Engineer: The target is a PTS EIIB type-4 domain-containing protein from Bacillota.

Target sequence: MKEIVFTRIDDRLIHGQVMTAWLQLSKASEVVISDDKTAKDSFMTMIMKGSMPAKIGLKVLSTDEAADYLNSEGANGKVFLLVKTPMELEKLTNKGVKIPSVCVGGMGAKAGREVLYRNISANEEERQSLKALAQNGMDVFIQVLSEDTPMKLQEVLK

Starting binder: SMSLRELIKELIRLFFQFLLELFYAREEYERKREIMDEREAYREFIREVRRETRRFIREVREAIRRF

The two are predicted to dock like this:
Amino acid sequence: MKEIVFTRIDDRLIHGQVMTAWLQLSKASEVVISDDKTAKDSFMTMIMKGSMPAKIGLKVLSTDEAADYLNSEGANGKVFLLVKTPMELEKLTNKGVKIPSVCVGGMGAKAGREVLYRNISANEEERQSLKALAQNGMDVFIQVLSEDTPMKLQEVLK
Amino acid sequence: SMSLRELIKELIRLFFQFLLELFYAREEYERKREIMDEREAYREFIREVRRETRRFIREVREAIRRF
């Protein structure tokens, strides 16, 4: 299995804080994005690849491809796993991917979502999915900025 | 110190980062205009674009300074 050193949920996938703070802190050598829609978008993939710092690899994969890659043998470095939704992480874990912890960092306001904690919003499906990840033994915490104090999901959800 | 080729690569990378942030700002505006006052959503969008533009200019100046 690949070594997953950091896992983050972020609607925007790759953006400023991911590039400047979280990626550097994780010591990852590779970013793996798991998202079916993004994996089919060659234009967005090209721009994301162009935005990557030198020496940091990027794979933009469908759920099935990401599960196959992450479950494959061989240590090719440290992986930063990046997804848009908690449901994507559930799909990956159902396919055998081992995820020790989950940083909830970018789930902003949109139709159907309600505030979960500060700037993080979730709809009912997303809330149940986050709860399921925590019940499955993952350390789920909310942290937008690397300087923020992390907030454990169980302290937020009842 | 950074070679000219390395500087050019860094400037291209910064430009792609800037494009990506502008794309996200537009998506955020489109999403927010459906759930809040459109004029307020537009003002937030313009504020974000200005912020990202200033950040991009600073990053370019810093990269050139290090060259």
């Amino acid at each position: 299995m690949k070594e997953i050193v950091f896992t983050r949920i972020d609607d925007r996938l790759i953006h400023g804080q991911v590039m400047t703070a979280w990626l550097q802190l994780s010591k990852a050598s590779e970013v793996v994005i798991s998202d079916d829609k993004t994996a089919k978008d060659s234009f967005m993939t090209m721009i994301m690849k162009g935005s990557m710092p030198a020496k940091i690899g990027l794979k933009v994969l469908s759920t099935d491809e990401a599960a196959d890659y992450l479950n494959s043998e061989g240590a090719n470095g440290k992986v930063f796993l990046l997804v848009k939704t908690p449901m994507e992480l559930e799909k990956l874990t159902n396919k055998g991917v081992k995820i020790p912890s989950v940083c909830v960092g970018g789930m902003g306001a949109k139709a159907g979502r309600e505030v979960l904690y500060r700037n993080i919003s979730a709809n009912e499906e997303e809330r149940q999915s986050l709860k399921a990840l925590a019940q499955n033994g993952m350390d789920v915490f909310i942290q937008v900025l690397s300087e923020d104090t992390p907030m454990k999901l169980q302290e937020v959800l009842k | 110190s950074m070679s000219l080729r390395e500087l050019i690569k860094e400037l291209i990378r910064l430009f792609f980062q800037f494009l990506l942030e502008l794309f996200y700002a537009r998506e955020e505006y489109e999403r927010k205009r459906e759930i809040m006052d459109e004029r307020e959503a537009y003002r937030e969008f313009i504020r974000e674009v200005r912020r990202e533009t200033r950040r991009f200019i600073r990053e370019v100046r810093e990269a050139i300074r290090r060259f």

Analyst: All structures here are modelled, and the effects on binding are estimates from them that no experiment has checked.

Engineer: The binder's Arg13, in its first helix, rests against the target's Ser51, Met52 and Pro53. What does Arg13Leu do?

Analyst: It is predicted to impair binding. Leucine keeps Ser51 and Met52 but misses Pro53, perhaps for lack of reach. The binder's Glu48 also loses its salt bridge to target Arg12.

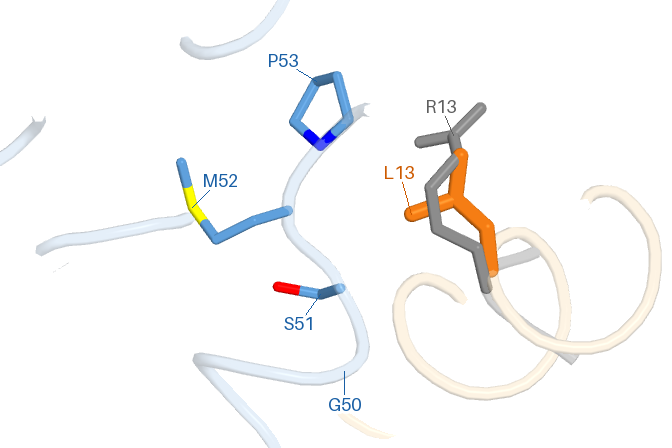
Arg13Leu beside target Ser51, Met52 and Pro53, with the old side chain gray, the new one orange and target residues blue. Dashes in these pictures mark polar contacts in a single prediction; a bond that most other predictions lack is treated as absent in the text.

Engineer: Take Lys9Arg, Phe16Ala and Gln17Met together. Lys9 has no lasting contact, Phe16 lies against target Ile47, Gly50 and Ser51, and Gln17 grazes target Met19 and Ser51.

Analyst: The modelled interaction gets stronger, and this mutant becomes the parent. Arg9 makes no steady contact, Ala16 keeps Gly50 and Ser51, and Met17 settles against target His15, Gly16 and Ser51. Methionine's flexible, nonpolar chain may fit better, but no single mutation can be credited.

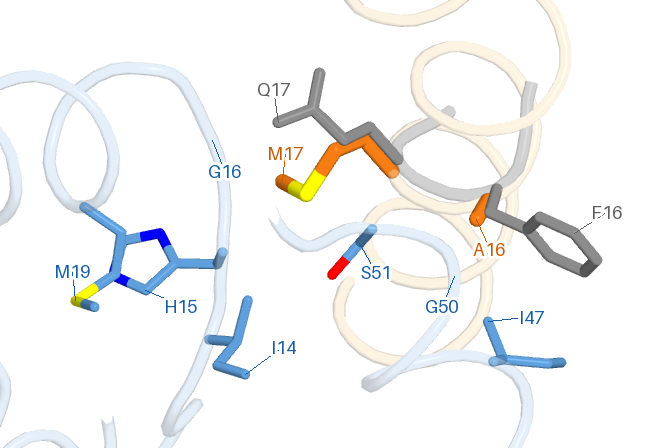
Gln17Met and Phe16Ala near target His15, Gly16, Ile47, Gly50 and Ser51.

Engineer: Arg31 hydrogen-bonds to the backbone of target Ala109 and touches Lys110, close to the like-charged Arg113. How about Arg31Phe?

Analyst: It is predicted to be tolerated, without displacing the parent. The ring covers target Ala109, Lys110 and Ala111, while the binder's Ile35 loses those same contacts, so one probably just substitutes for the other.

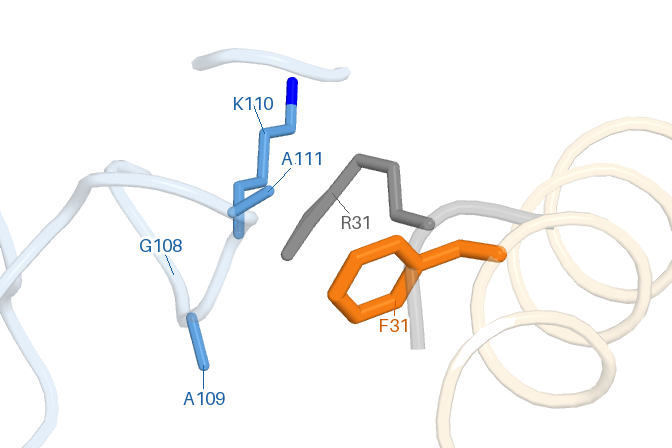
Arg31Phe beside target Ala109, Lys110 and Ala111.

Engineer: Tyr24 touches target Arg12, Ile14 and His15, hydrogen-bonding to the backbone of the first two. What about Tyr24Leu?

Analyst: Predicted binding hardly moves, so tyrosine stays. Leucine still meets Arg12 and His15, but the hydrogen bonds go, as does the salt bridge from the binder's Glu48. Those bonds apparently contribute little overall.

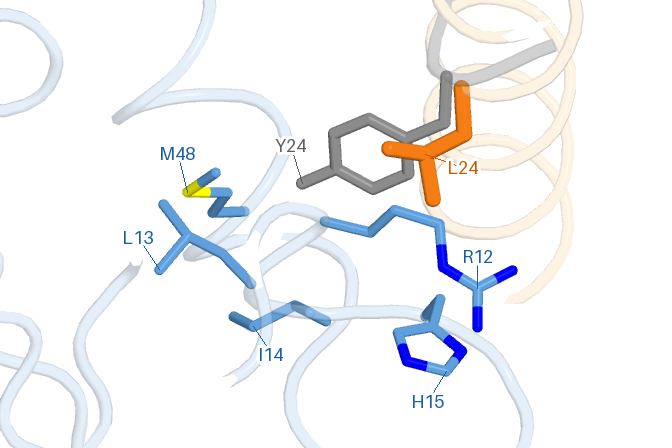
Tyr24Leu near target Arg12, Ile14 and His15.

Engineer: Leu20 nestles among target Ile14, Ile47 and Met48. What happens with Leu20Gln?

Analyst: A large predicted loss. The binder has no reliable modelled placement, so new contacts cannot be read. A polar amide is probably costly to bury in this hydrophobic patch.

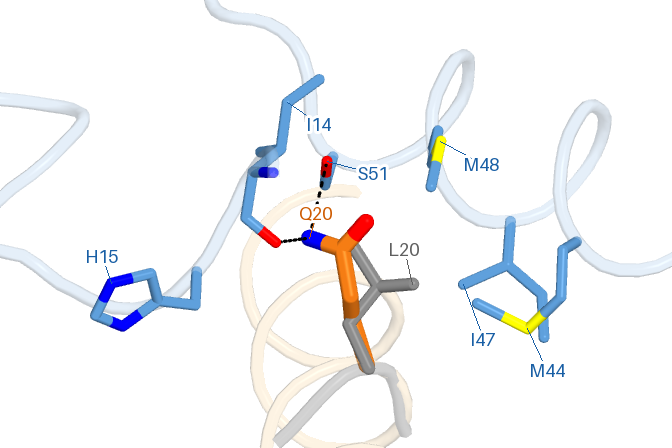
Leu20Gln among target Ile14, Ile47 and Met48.

Engineer: Suppose we combine Leu19Val, Leu20Phe and Arg31His. Leu19 only brushes target Ile47, Leu20 fills that patch, and Arg31 holds the target's Ala109 and Lys110.

Analyst: This mutant is expected to be a weaker binder. Val19 meets Ile47, His31 keeps only Lys110, and Phe20 spreads onto target His15 and Met44. The binder's Met17 loses His15, and Tyr24 loses its hydrogen bonds. The ring may crowd its neighbours, though the three effects cannot be separated.

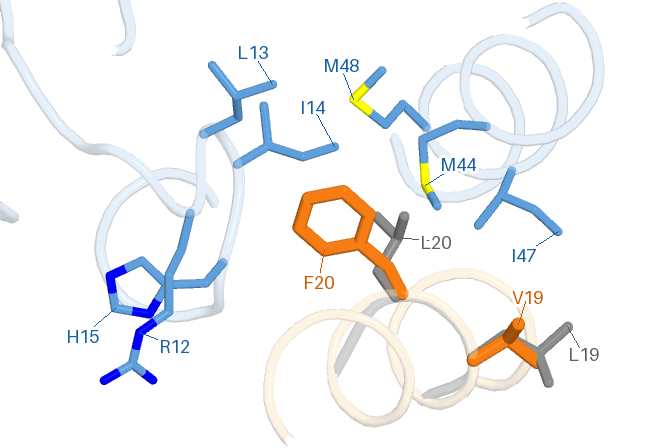
Leu20Phe and Leu19Val near target Ile14, His15, Met44, Ile47 and Met48.

Engineer: And Arg31Met alone, replacing the side chain bonded to target Ala109?

Analyst: Predicted to be neutral, and the parent stands. Methionine keeps only the contact with target Lys110. Losing the hydrogen bond may be offset by removing a positive charge near target Arg113.

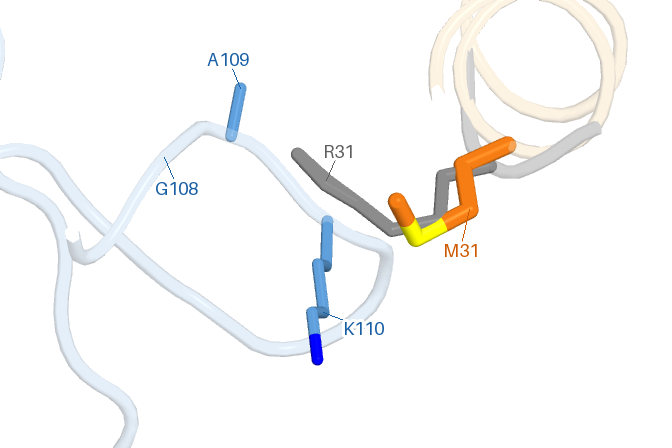
Arg31Met beside target Ala109 and Lys110.

Engineer: Consider Ala16Leu, Met17Ile and Ile35Ala. Ala16 faces target Gly50 and Ser51, Met17 touches His15, Gly16 and Ser51, and Ile35 covers the Ala109 to Ala111 loop.

Analyst: The modelled interaction gets weaker. Leu16 trades Ser51 for target Ile47, Ile17 misses His15, and Ala35 falls short of the loop. The binder's Arg13 gains a hydrogen bond to the Ser51 backbone, but the packing lost at several places probably matters more.

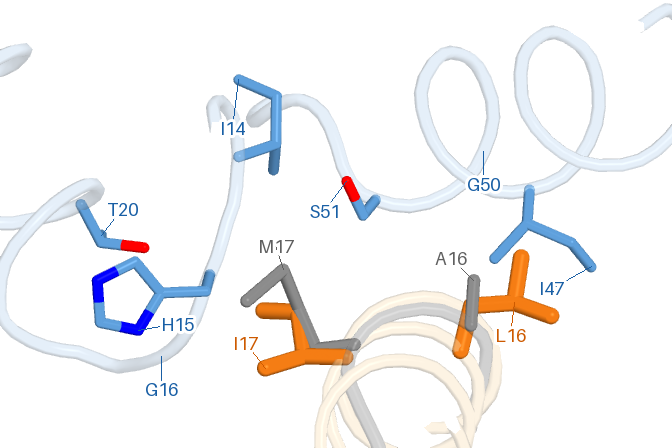
Met17Ile and Ala16Leu near target His15, Gly16, Ile47, Gly50 and Ser51.

Engineer: What if Ala16, against target Gly50 and Ser51, changes alone, as Ala16Glu?

Analyst: That is predicted to be severely damaging. Glutamate touches the same two residues, so contacts alone don't explain it. Its charge is probably partly buried with no positive partner.

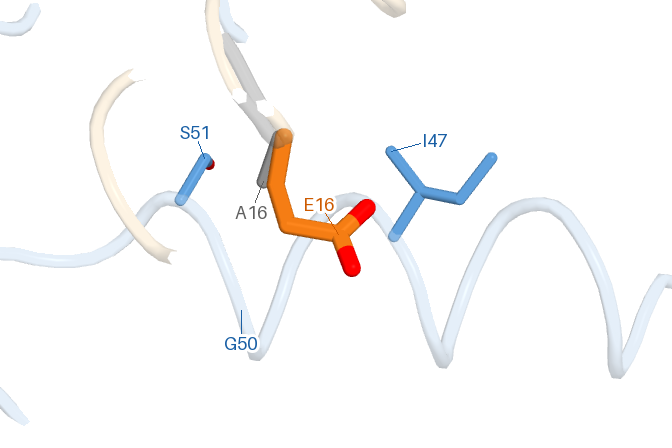
Ala16Glu beside target Ile47, Gly50 and Ser51.

Engineer: How do Met17Lys, Phe18Thr and Arg31Asn fare? Met17 lies on target His15, Gly16 and Ser51, Phe18 has no regular contact, and Arg31 meets Ala109 and Lys110.

Analyst: They are predicted to be tolerated, but are not kept. Lys17 merely skims target Gln17 and Ser51, Thr18 stays clear, and Asn31 retains Lys110. Unless the mutations compensate for each other, methionine's packing is dispensable.

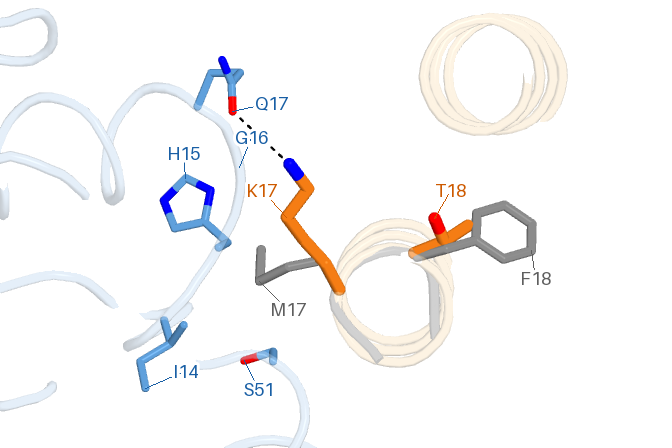
Met17Lys and Phe18Thr near target His15, Gly16, Gln17 and Ser51.

Engineer: What does Leu20Thr do, where leucine contacts target Ile14, Ile47 and Met48?

Analyst: Binding is predicted to be greatly impaired, and the binder's placement becomes uncertain. Threonine is shorter and partly polar, so it likely leaves the hydrophobic patch unfilled.

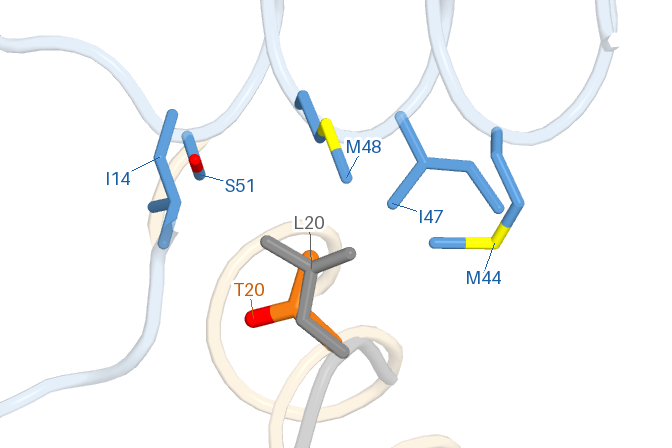
Leu20Thr among target Ile14, Ile47 and Met48.

Engineer: Leu19 makes just glancing contact with target Ile47. What about Leu19Met?

Analyst: There is no clear predicted change, so leucine remains. Methionine lies more fully on Ile47, while the binder's Ile35 loses target Ala109. Extra contact at this edge seems to count for little.

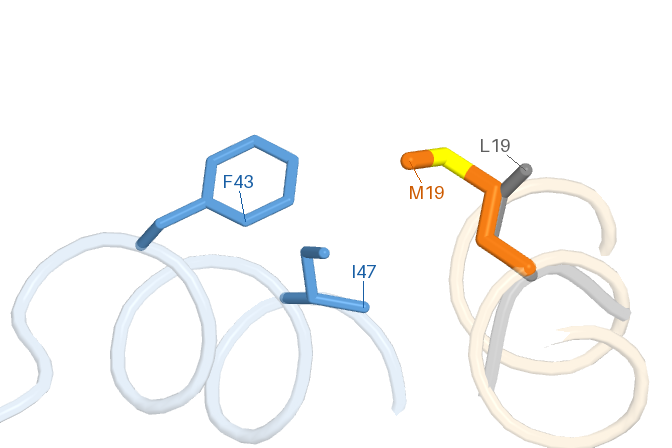
Leu19Met beside target Phe43 and Ile47.

Engineer: Glu28 is only just within reach of target Arg12. What does Glu28Gln bring?

Analyst: A predicted gain, making this the parent. Gln28 itself still only grazes Arg12, but the binder's Arg31 now forms a salt bridge with target Asp11, despite nearing the positive Lys110. Removing a neighbouring negative charge may free Arg31 for that pairing.

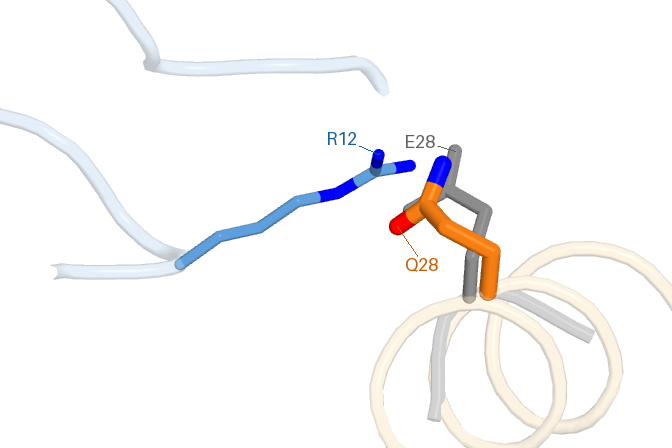
Glu28Gln beside target Arg12.

Engineer: Now Glu21Gln, Gln28Lys and Arg55Gln. Glu21 touches target His15 and hydrogen-bonds to the Gly16 backbone, Gln28 skims Arg12, and Arg55, in the second helix, leans on target Gln17.

Analyst: The set is predicted to impair binding. Gln21 keeps His15 but loses the hydrogen bond, Lys28 puts positive charge beside Arg12, and Gln55 scarcely reaches Gln17. Any of these could contribute.

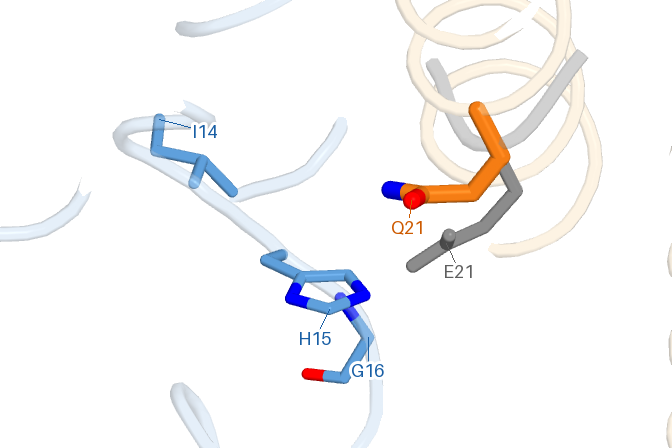
Glu21Gln near target Ile14, His15 and Gly16.

Engineer: What about Ala16Gly, Arg31His and Ile35Thr? Ala16 meets target Gly50 and Ser51, Arg31 pairs with Asp11 and touches Lys110, and Ile35 covers Ala109 to Ala111.

Analyst: A weaker binder is expected. Gly16 makes only faint contact, and neither His31 nor Thr35 holds the target steadily. Releasing that loop and the salt bridge together is a plausible cause, and glycine may also loosen the helix.

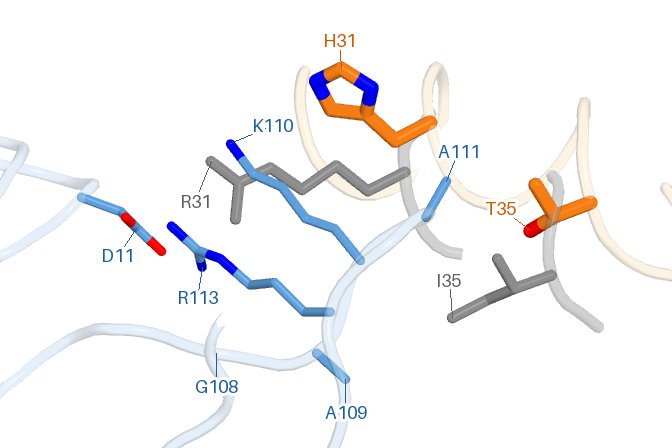
Arg31His and Ile35Thr near target Asp11, Ala109, Lys110 and Ala111.

Engineer: Take Leu20Gln with Glu21Val and Gln28Glu. Leu20 sits on target Ile14, Ile47 and Met48, Glu21 engages His15 and Gly16, and Gln28 brushes Arg12.

Analyst: The modelled interaction gets much weaker. Gln20 stays in the patch and hydrogen-bonds to target Ser51, and Glu28 forms a salt bridge with Arg12, but Val21 loses His15 and the backbone bond. Leu20Gln alone was a large predicted loss, so it is the likeliest cause, and the new polar bonds do not compensate.

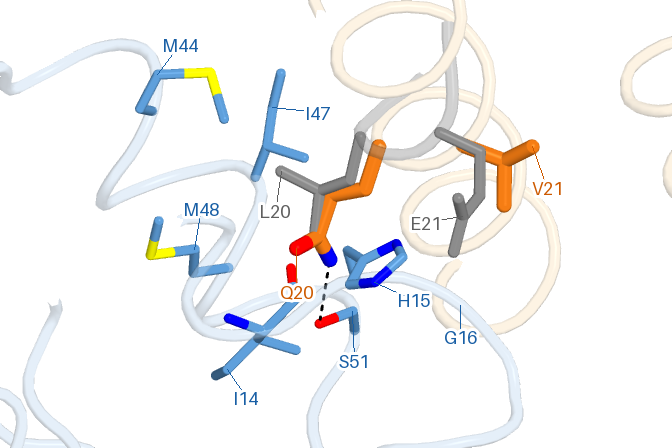
Leu20Gln and Glu21Val near target Ile14, His15, Gly16, Ile47, Met48 and Ser51.

Engineer: And Ile12Phe, Glu34Thr and Arg55Leu? Ile12 and Glu34 lightly touch target Gly50 and Ala111 respectively, and Arg55 rests on target Gln17.

Analyst: The combination is predicted to be damaging. Phe12 adds no contact, Thr34 and Leu55 lose theirs, and the binder's Arg31 parts from target Asp11. That broken salt bridge may matter, but which mutation breaks it is unclear.

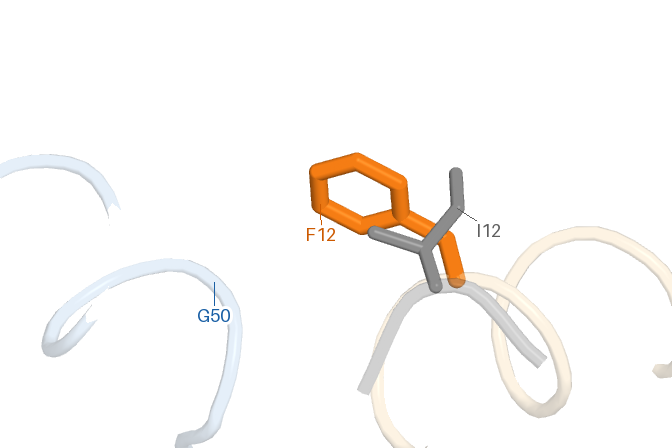
Ile12Phe beside target Gly50.

Engineer: What does Tyr24Asp do? Tyrosine touches target Arg12, Ile14 and His15 and makes two backbone hydrogen bonds.

Analyst: It is predicted to be advantageous and becomes the parent. Aspartate gives up those bonds and contacts only Arg12, forming a salt bridge. Since leucine here was predicted to be neutral, the benefit probably comes from charge pairing rather than from removing the ring.

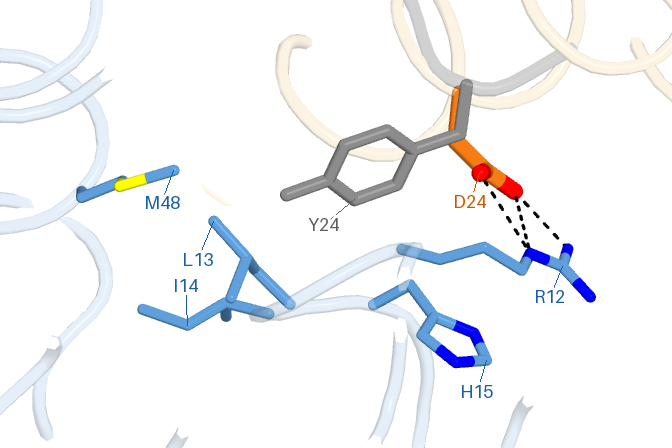
Tyr24Asp near target Arg12, Ile14 and His15.

Engineer: In this parent Leu19 lies against target Ile47. What about Leu19Val alone?

Analyst: Predicted binding is essentially unchanged, and leucine stays. Valine also reaches Ile47, suggesting that various nonpolar side chains serve here.

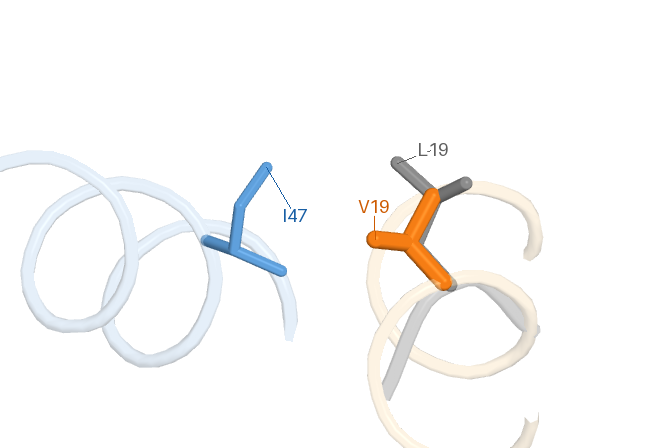
Leu19Val beside target Ile47.

Engineer: Which design comes out best?

Analyst: The one carrying Lys9Arg, Phe16Ala, Gln17Met, Tyr24Asp and Glu28Gln. It has a confidently modelled interface and is predicted to bind far more strongly than the starting design.

Its sequence: SMSLRELIRELIRLFAMFLLELFDAREQYERKREIMDEREAYREFIREVRRETRRFIREVREAIRRF

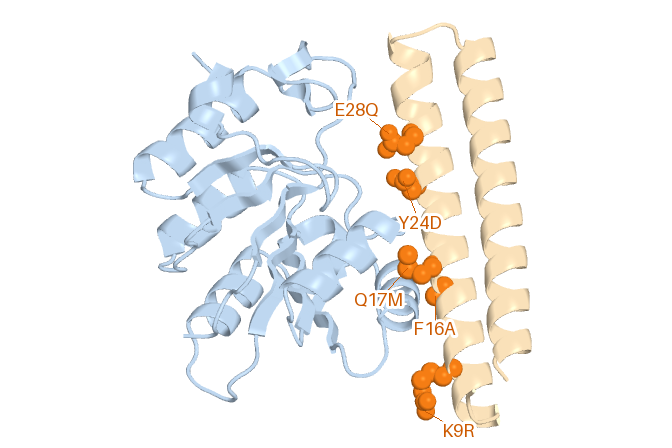
The whole final complex, target pale blue and binder pale orange, with side chains that differ from the start as orange spheres.

Engineer: So what does this target want from a binder?

Analyst: The predictions favor a helix anchored by Leu20 on the target's Ile14, Ile47 and Met48, with Leu19 and Phe23 adding nonpolar contact alongside. They favor an uncharged position 16, alanine in the best design, facing target Gly50 and Ser51, and the long Arg13 nearby.

Along the target's loops, they favor Asp24 paired with Arg12 and a neutral Gln28, which seems to let Arg31 reach Asp11. Position 31 accepted several substitutes before that bridge appeared. Glu21 at target His15 and Gly16, and Ile35 on Ala109 to Ala111, look worth keeping, though both were changed only in combinations.

Above all, the predictions argue against polar residues at binder position 20 and an acid at 16. Positive charge at 28 and shorter side chains at 35 are also suspect, on less direct evidence.